The target is a co-chaperone DjlA N-terminal domain-containing protein from Alphaproteobacteria.

Target sequence: MLGTLKSFLLGATTESEAPGPDDLQIAVVALLIRAATSDANFGDEERAAIRRISADSFGLPPEEVTELIAAAEGEEAETLDLHRWTQAIKASYSEEDRVGLIEKMWEVVYADGVLDDYEANLLRRVAGLIYVPDRTCGQARQRVMARLGIAPKQ

Starting antibody Fv, numbered sequentially along each chain: VH: QVQLVQSGSELKKPGASVKVSCKASGYTFTDYNINWVRQAPGQGLEWMGWINTNKGRPTYAQGFTGRFVFSLDTSVSTAYLQISSLKAEDTAVYYCARNRSPRIKFNLPNYAMDVWGQGTTVTVSS VL: DIQMTQSPSTLSASVGDRVTITCRASQSTDNGVAWYQQKPGKAPKLLIYKTDELESGVPSRFSGSGSGTEFTLTISSLQPDDFATYYCQQRQGAYYTFGQGTKLEIK

Predicted complex (target, then binder):
Amino acid sequence: MLGTLKSFLLGATTESEAPGPDDLQIAVVALLIRAATSDANFGDEERAAIRRISADSFGLPPEEVTELIAAAEGEEAETLDLHRWTQAIKASYSEEDRVGLIEKMWEVVYADGVLDDYEANLLRRVAGLIYVPDRTCGQARQRVMARLGIAPKQ
Amino acid sequence: QVQLVQSGSELKKPGASVKVSCKASGYTFTDYNINWVRQAPGQGLEWMGWINTNKGRPTYAQGFTGRFVFSLDTSVSTAYLQISSLKAEDTAVYYCARNRSPRIKFNLPNYAMDVWGQGTTVTVSS
Amino acid sequence: DIQMTQSPSTLSASVGDRVTITCRASQSTDNGVAWYQQKPGKAPKLLIYKTDELESGVPSRFSGSGSGTEFTLTISSLQPDDFATYYCQQRQGAYYTFGQGTKLEIK
């Protein structure tokens, strides 16, 4: 932190000297983190799920996944409104990719086997903001529950 | 039309350096990773790594983390492979190839390579 | 650290034959495989991606199948244009691996 601040105060260039993650990837992972957070922190199971999803969905090596998650944690902490992330996702992803993202969000919130009402409502709101119909969102939830061996509620 | 056009063949002595260019056209260069693939005479294809064309970040295969450097000039949609301290064993055809899908595609990150450069022969001999 | 092993290394066949080339991965993944054709002095050409998806412009006599650790490329009726070297390819994480190749020769 202090080294970064000193570099800024010394008039460092705006051009990156080290490559950083793509902005859309940051938005996606920030959304996954927001979905995982039912209070100020998220657990080890959700962290592992986000790490796995980031690596697999984008084909990234481990150190880039670590950097991506750190950048997304900073973005998530700085942003109160989903609109910035969902606009980027809606503008850039096909319908198939948007449904896939909703499915991965369900995987994250089910990582510890427990879903609360806040997470469920957030998932349905995100689906609406990125133009995934409620029925399609519910079907994605059912596929995730089946893969994780979680029995449906009646 | 989507294409990758590479620089011409090079004849080099051991210890020299070479820089192979790969110029893209017909698509948004910064949306797709560029891979480098080596093929020594009479041998198979060997993946050397890829470069993120938006951020300029390379990923190198094992065995290519030393004398091989990937770089870009996005203003001319061009990727570069630089090989330093050339050895006779570096004699090969070097290909650039892009991934079939955009880097940001979410559900099925694509590793298949749909567009290839024509190849650049680098010959290292005394 | 996936290794891809192709068999056979060389295959001799006649026009009209049905040929099958096998690619075995050292570990099972969900990534499938891609198949490439390469003629002497030319760049490789993508034939099949995601195990069984035919790339646009590739003749329908080419097909792919497999799952787990074993994958095949089939040419249903060999044509003169099909004599080439064939490579499979897979991904694990951010890293790609080619098979060692299969040379298909005219008999």

All structures and binding effects here are computed estimates, and none has been tested by experiment.

## Candidate 1

Q: Do heavy I104→K and N107→H, both in CDR-H3, make this a better binder?

A: No, it is predicted to be far worse. Lysine keeps the backbone hydrogen bond to target Y93 but loses isoleucine's nonpolar contact with target L24. Heavy 107 shifts from grazing target E96, D97 and G100 to grazing S57, and heavy K105 loses its salt bridge to target D97. Either change could be responsible.

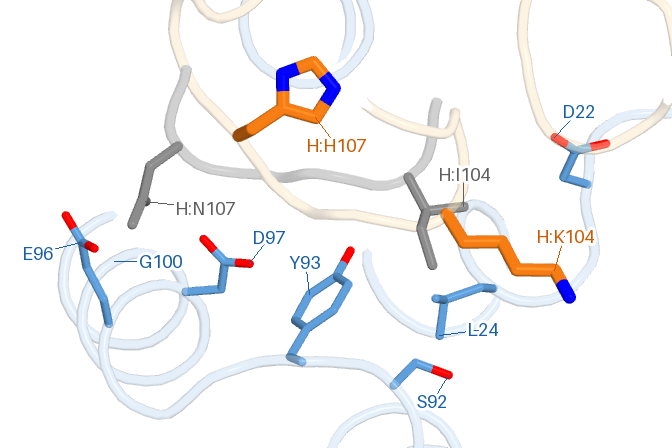
Heavy I104→K and N107→H near target L24, Y93 and D97, with old side chains gray, new ones orange and target residues blue. Throughout, dashed lines are the polar contacts of just the one model drawn; the text goes by what most predictions agree on, which may be fewer bonds.

## Candidate 2

Q: Compare heavy W50→F, in CDR-H2, with the working design: which binds more tightly?

A: The variant, by prediction. Tryptophan rests against target P61, whereas phenylalanine only brushes G59. Elsewhere, heavy K55 gains a hydrogen bond to the backbone of target G20, light G93 gains a backbone hydrogen bond to target D56, and light Y95 meets target P62. The smaller ring may let neighboring loops settle closer. This becomes the working design.

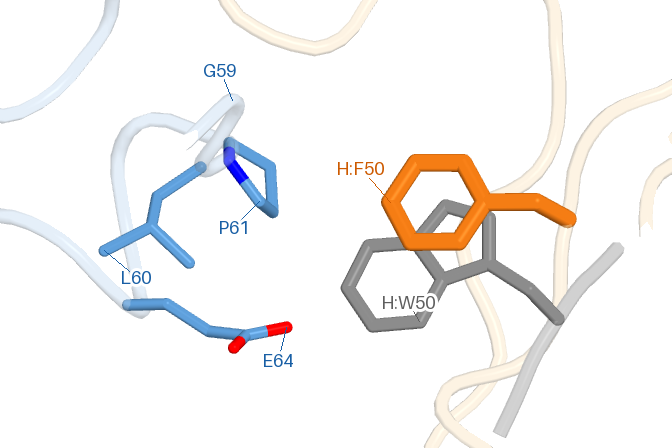
Heavy W50→F beside target G59, L60 and P61.

## Candidate 3

Q: Would heavy R103→V with F106→G, in CDR-H3, make the binder better?

A: Probably not; modeled binding is worse. Heavy F106 nestles among target V28, S57, F58, Y93, D97, G100, L101 and K104, while glycine merely skims L24 and Y93. Heavy 103 loses a faint contact with target Q25, and the heavy K105 salt bridge disappears. Emptying a largely nonpolar pocket seems the likelier cause, though the pair leaves that unproven.

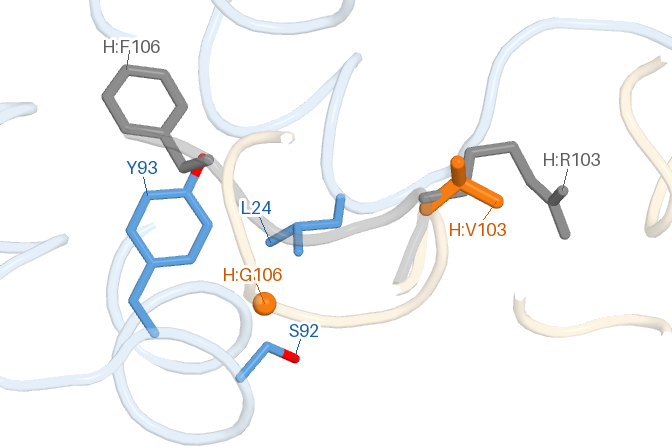
Heavy R103→V and F106→G near target L24, S92 and Y93, with the old binder laid onto the new pose.

## Candidate 4

Q: Do heavy I104→V and F106→Y impair binding?

A: Yes, predicted binding is severely impaired. Heavy 104 loses its backbone hydrogen bond to target Y93 and all steady contact. Of the pocket around phenylalanine, tyrosine retains only target S57 and F58, and heavy L108 now leans on S57. The added hydroxyl, the shorter valine or both may reposition the loop.

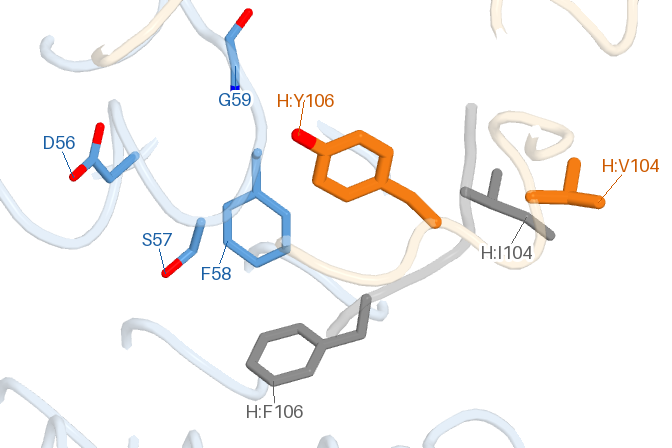
Heavy I104→V and F106→Y near target S57 and F58, with the old binder laid onto the new pose.

## Candidate 5

Q: Is heavy P109→K with light A94→L expected to enhance or reduce affinity?

A: It is expected to reduce it sharply. Light A94, in CDR-L3, lies against target L60 and P61, while heavy P109, in CDR-H3, has no steady target contact. The variant has no reliably modeled binding position, so its contacts cannot be read. Leucine might crowd the interface, or removing proline might loosen the loop.

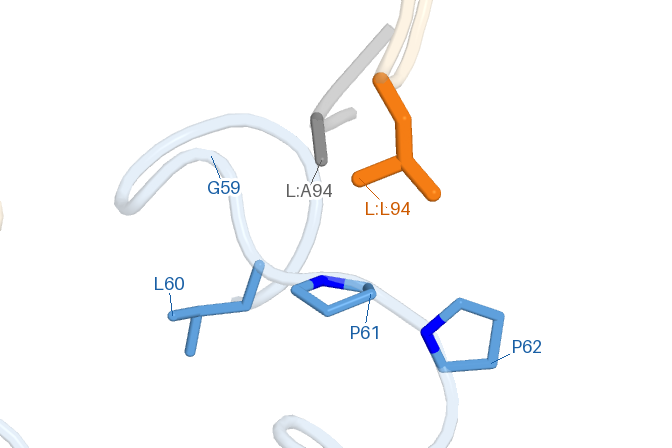
Light A94→L beside target L60, P61 and P62.

## Candidate 6

Q: What's the binding verdict on heavy N107→R?

A: Unfavorable: much weaker predicted binding. Asparagine lightly touches target D97 and G100, and with arginine the binder cannot be placed with confidence. A nearby acid evidently does not guarantee a welcome for a long, positive side chain, though the cause is unclear.

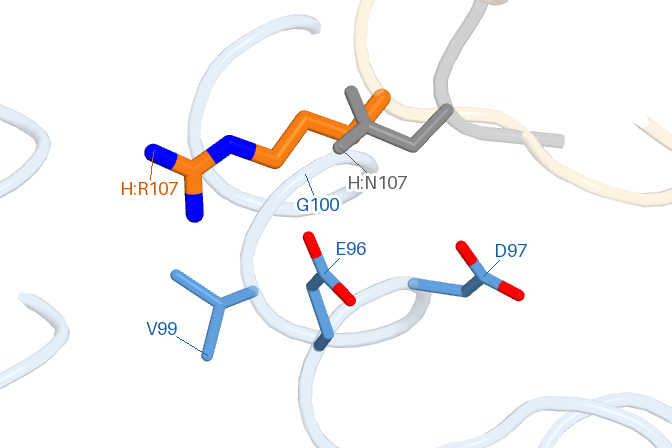
Heavy N107→R near target E96, D97 and G100.

## Candidate 7

Q: Does heavy F106→S make this a better binder?

A: No, a worse one in the model. Small, polar serine only grazes target S57, F58, Y93 and D97, and the heavy K105 salt bridge is lost. This lone change suggests that the phenyl ring helps anchor CDR-H3 by filling the pocket.

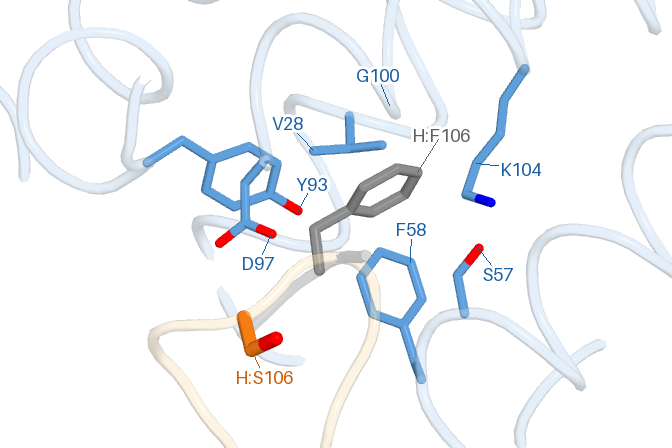
Heavy F106→S among target V28, F58, Y93 and D97.

## Candidate 8

Q: Compare heavy T59→V, in CDR-H2, with the working design: which binds more tightly?

A: Neither; the predictions look equivalent. Both side chains sit against target P61. Valine has nearly threonine's shape, so the hydroxyl appears dispensable. The working design keeps threonine.

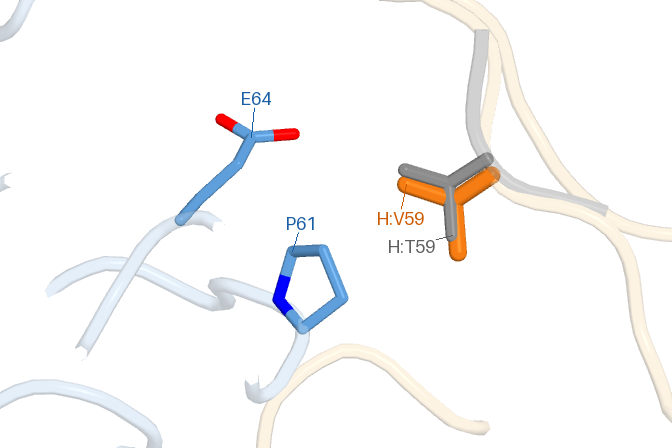
Heavy T59→V beside target P61 and E64.

## Candidate 9

Q: Would heavy R103→L with N107→F make the binder better?

A: Probably, yes: predicted binding improves. Heavy 103 trades a glancing contact with target Q25 for one with P21, and heavy 107 goes from skimming target D97 and G100 to skimming S57 and D97. Heavy K105 loses its salt bridge. These contacts do not explain the gain, and neither change can take sole credit. Both enter the working design alongside heavy F50.

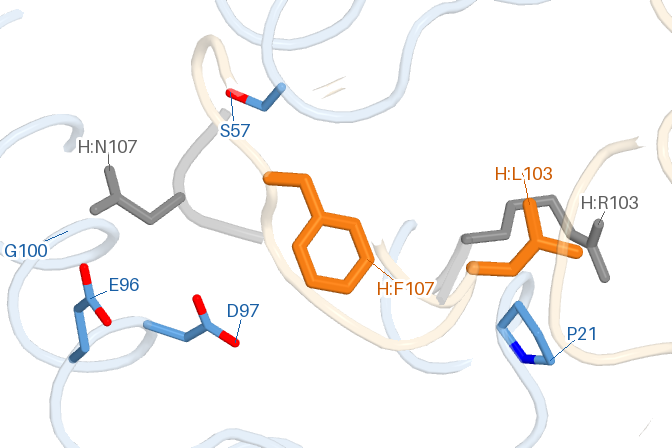
Heavy R103→L and N107→F near target P21, S57 and D97.

## Candidate 10

Q: Does heavy Y111→H, in CDR-H3, impair binding?

A: No; predicted binding is left intact. Neither ring makes steady contact with the target, which plausibly explains the indifference. Tyrosine stays.

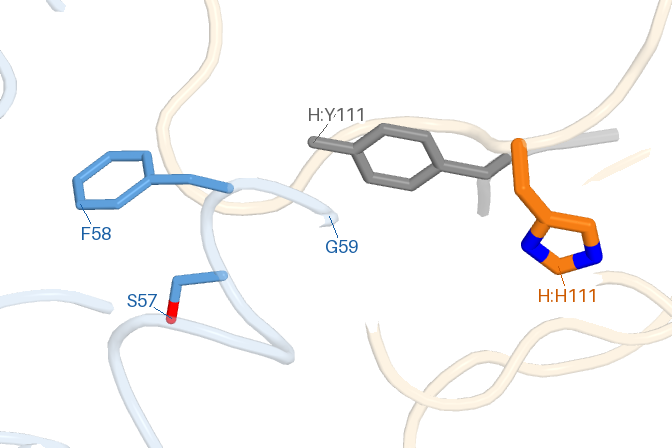
Heavy Y111→H with target S57, F58 and G59.

## Candidate 11

Q: Is heavy T59→L expected to enhance or reduce affinity?

A: It is expected to reduce it greatly. Leucine meets target P61 just as threonine does, so the contacts offer no explanation. Since valine is tolerated, leucine's extra length or different branching is a likelier problem than its nonpolar character.

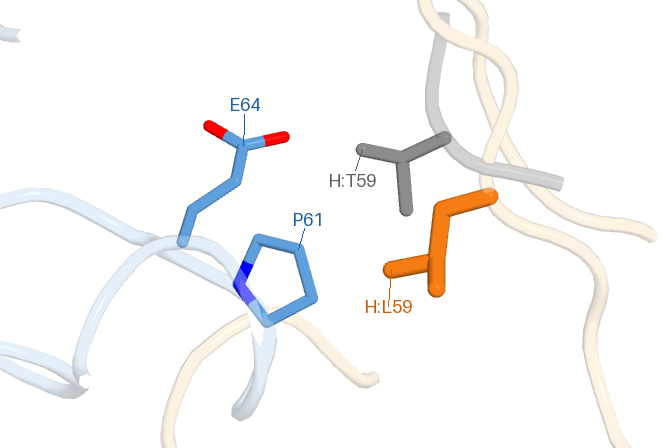
Heavy T59→L beside target P61 and E64.

## Candidate 12

Q: What's the binding verdict on heavy K55→H, in CDR-H2?

A: Unfavorable: weaker modeled binding. In the working design, lysine forms salt bridges with target D22 and E64. Histidine, shorter and mostly neutral, only brushes E64. These acids seem to need both reach and positive charge.

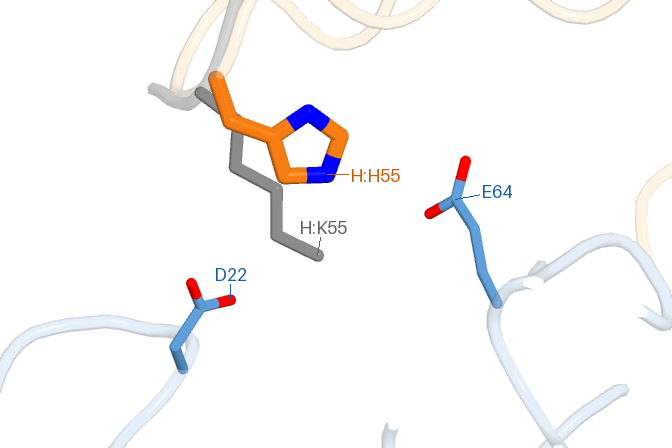
Heavy K55→H near target D22 and E64.

## Candidate 13

Q: Does heavy Y111→L make this a better binder?

A: No, it is predicted to be no different. Like tyrosine and histidine, leucine makes no steady target contact, so even the ring seems unnecessary. Tyrosine again stays.

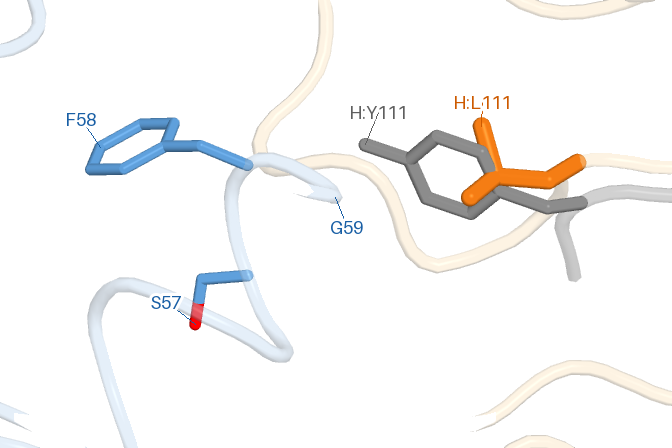
Heavy Y111→L with target S57, F58 and G59.

## Candidate 14

Q: Compare heavy F107→G with the working design: which binds more tightly?

A: The working design does, by a wide predicted margin. Phenylalanine grazes target S57 and D97, and glycine grazes only S57. Light K50, in CDR-L2, also loses its salt bridge to target E96. So large a cost for such faint contacts suggests that flexible glycine disturbs the loop's shape or the binder's seating.

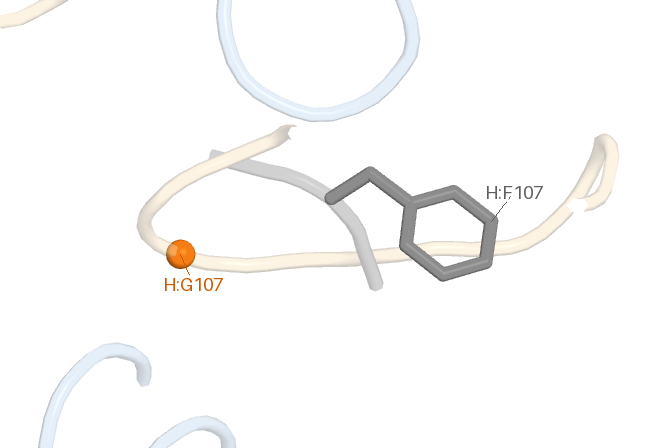
Heavy F107→G, with the old binder laid onto the new pose and no target residue close enough to draw.

## Candidate 15

Q: Would heavy F107→H make the binder better?

A: Probably not; predicted binding looks unchanged. Histidine brushes target D56 and S57 instead of S57 and D97, and heavy K105 regains its salt bridge to D97 without net benefit. With glycine and arginine faring badly, a flat ring may be what suits this position. Histidine's tolerance also casts suspicion on heavy I104→K in candidate 1, although the background differs. Phenylalanine stays.

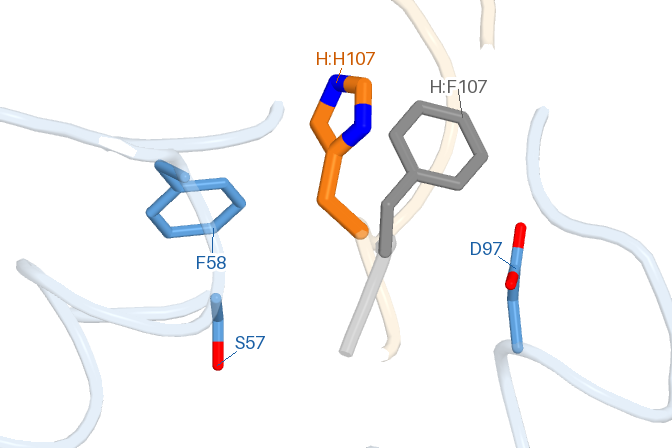
Heavy F107→H near target S57, F58 and D97.

## Candidate 16

Q: Do heavy F106→D and L108→Q, in CDR-H3, impair binding?

A: Yes, modeled binding is impaired. Heavy F106 now rests on target D97 alone, and aspartate puts a like charge beside that acid. Glutamine keeps leucine's contact with target S57 and adds a hydrogen bond between their backbones. Repulsion and loss of the ring may outweigh that bond, but the two changes are not separated.

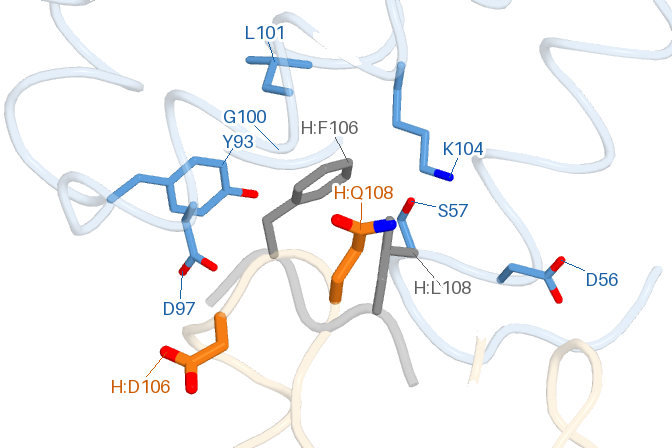
Heavy F106→D and L108→Q near target S57, Y93 and D97.

## Candidate 17

Q: Is heavy R57→H, in CDR-H2, expected to enhance or reduce affinity?

A: It is expected to reduce it. Arginine lies against target E64 and forms salt bridges with E63, E64 and E67, while histidine only skims E64. As at heavy 55, a long, positive side chain appears to suit the acidic surface.

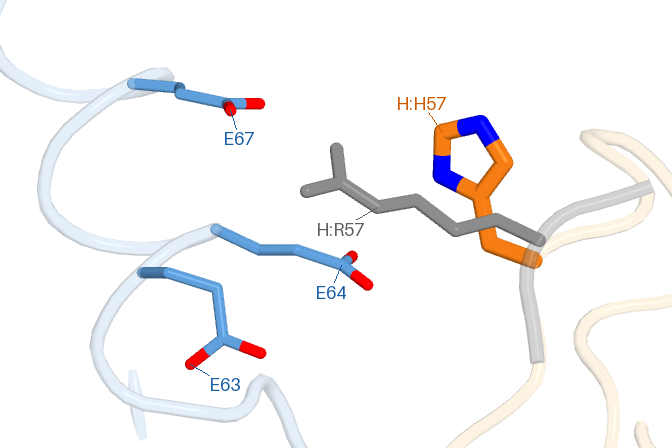
Heavy R57→H facing target E63, E64 and E67.

## What the predictions favor

The best design is candidate 9, carrying heavy W50→F, R103→L and N107→F. It is predicted to bind better than the start, with moderate confidence in its interface.

Final sequence: VH: QVQLVQSGSELKKPGASVKVSCKASGYTFTDYNINWVRQAPGQGLEWMGFINTNKGRPTYAQGFTGRFVFSLDTSVSTAYLQISSLKAEDTAVYYCARNRSPLIKFFLPNYAMDVWGQGTTVTVSS VL: DIQMTQSPSTLSASVGDRVTITCRASQSTDNGVAWYQQKPGKAPKLLIYKTDELESGVPSRFSGSGSGTEFTLTISSLQPDDFATYYCQQRQGAYYTFGQGTKLEIK

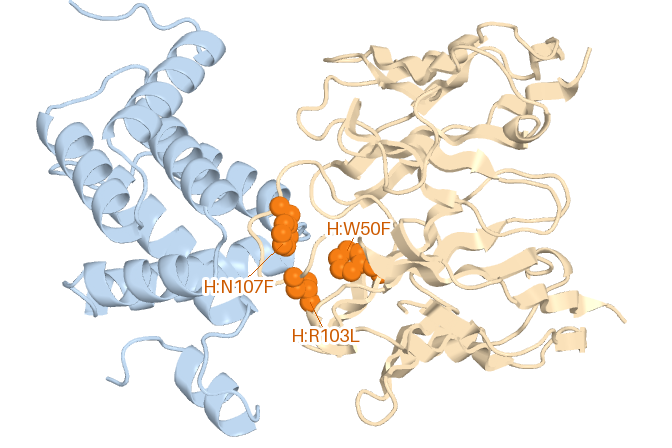
The final complex, with the target pale blue, the binder pale orange and side chains that differ from the start as orange spheres.

The predictions favor long, positive side chains at heavy 55 and 57, facing target D22, E63, E64 and E67. Around target P61, they favor compact threonine or valine at heavy 59 and phenylalanine over tryptophan at heavy 50. Light A94 and Y95 cover target L60 to P62, light R91 and G93 hydrogen-bond to target D56, and light K50 pairs with target E96, though none of these is varied alone.

In CDR-H3, they favor phenylalanine at heavy 106, even though its final contact is limited to target D97, and phenylalanine or histidine at heavy 107. Heavy I104 and L108, against target P21 and S57, are sensible to keep, but the evidence comes from paired changes, as it does for heavy L103. Heavy 111 is permissive, and the heavy K105 salt bridge appears optional.

The changes to avoid are histidine at heavy 55 or 57, leucine at heavy 59, small or acidic residues at heavy 106, and glycine or arginine at heavy 107. Heavy I104→V with F106→Y, and heavy P109→K with light A94→L, are also strongly disfavored as pairs.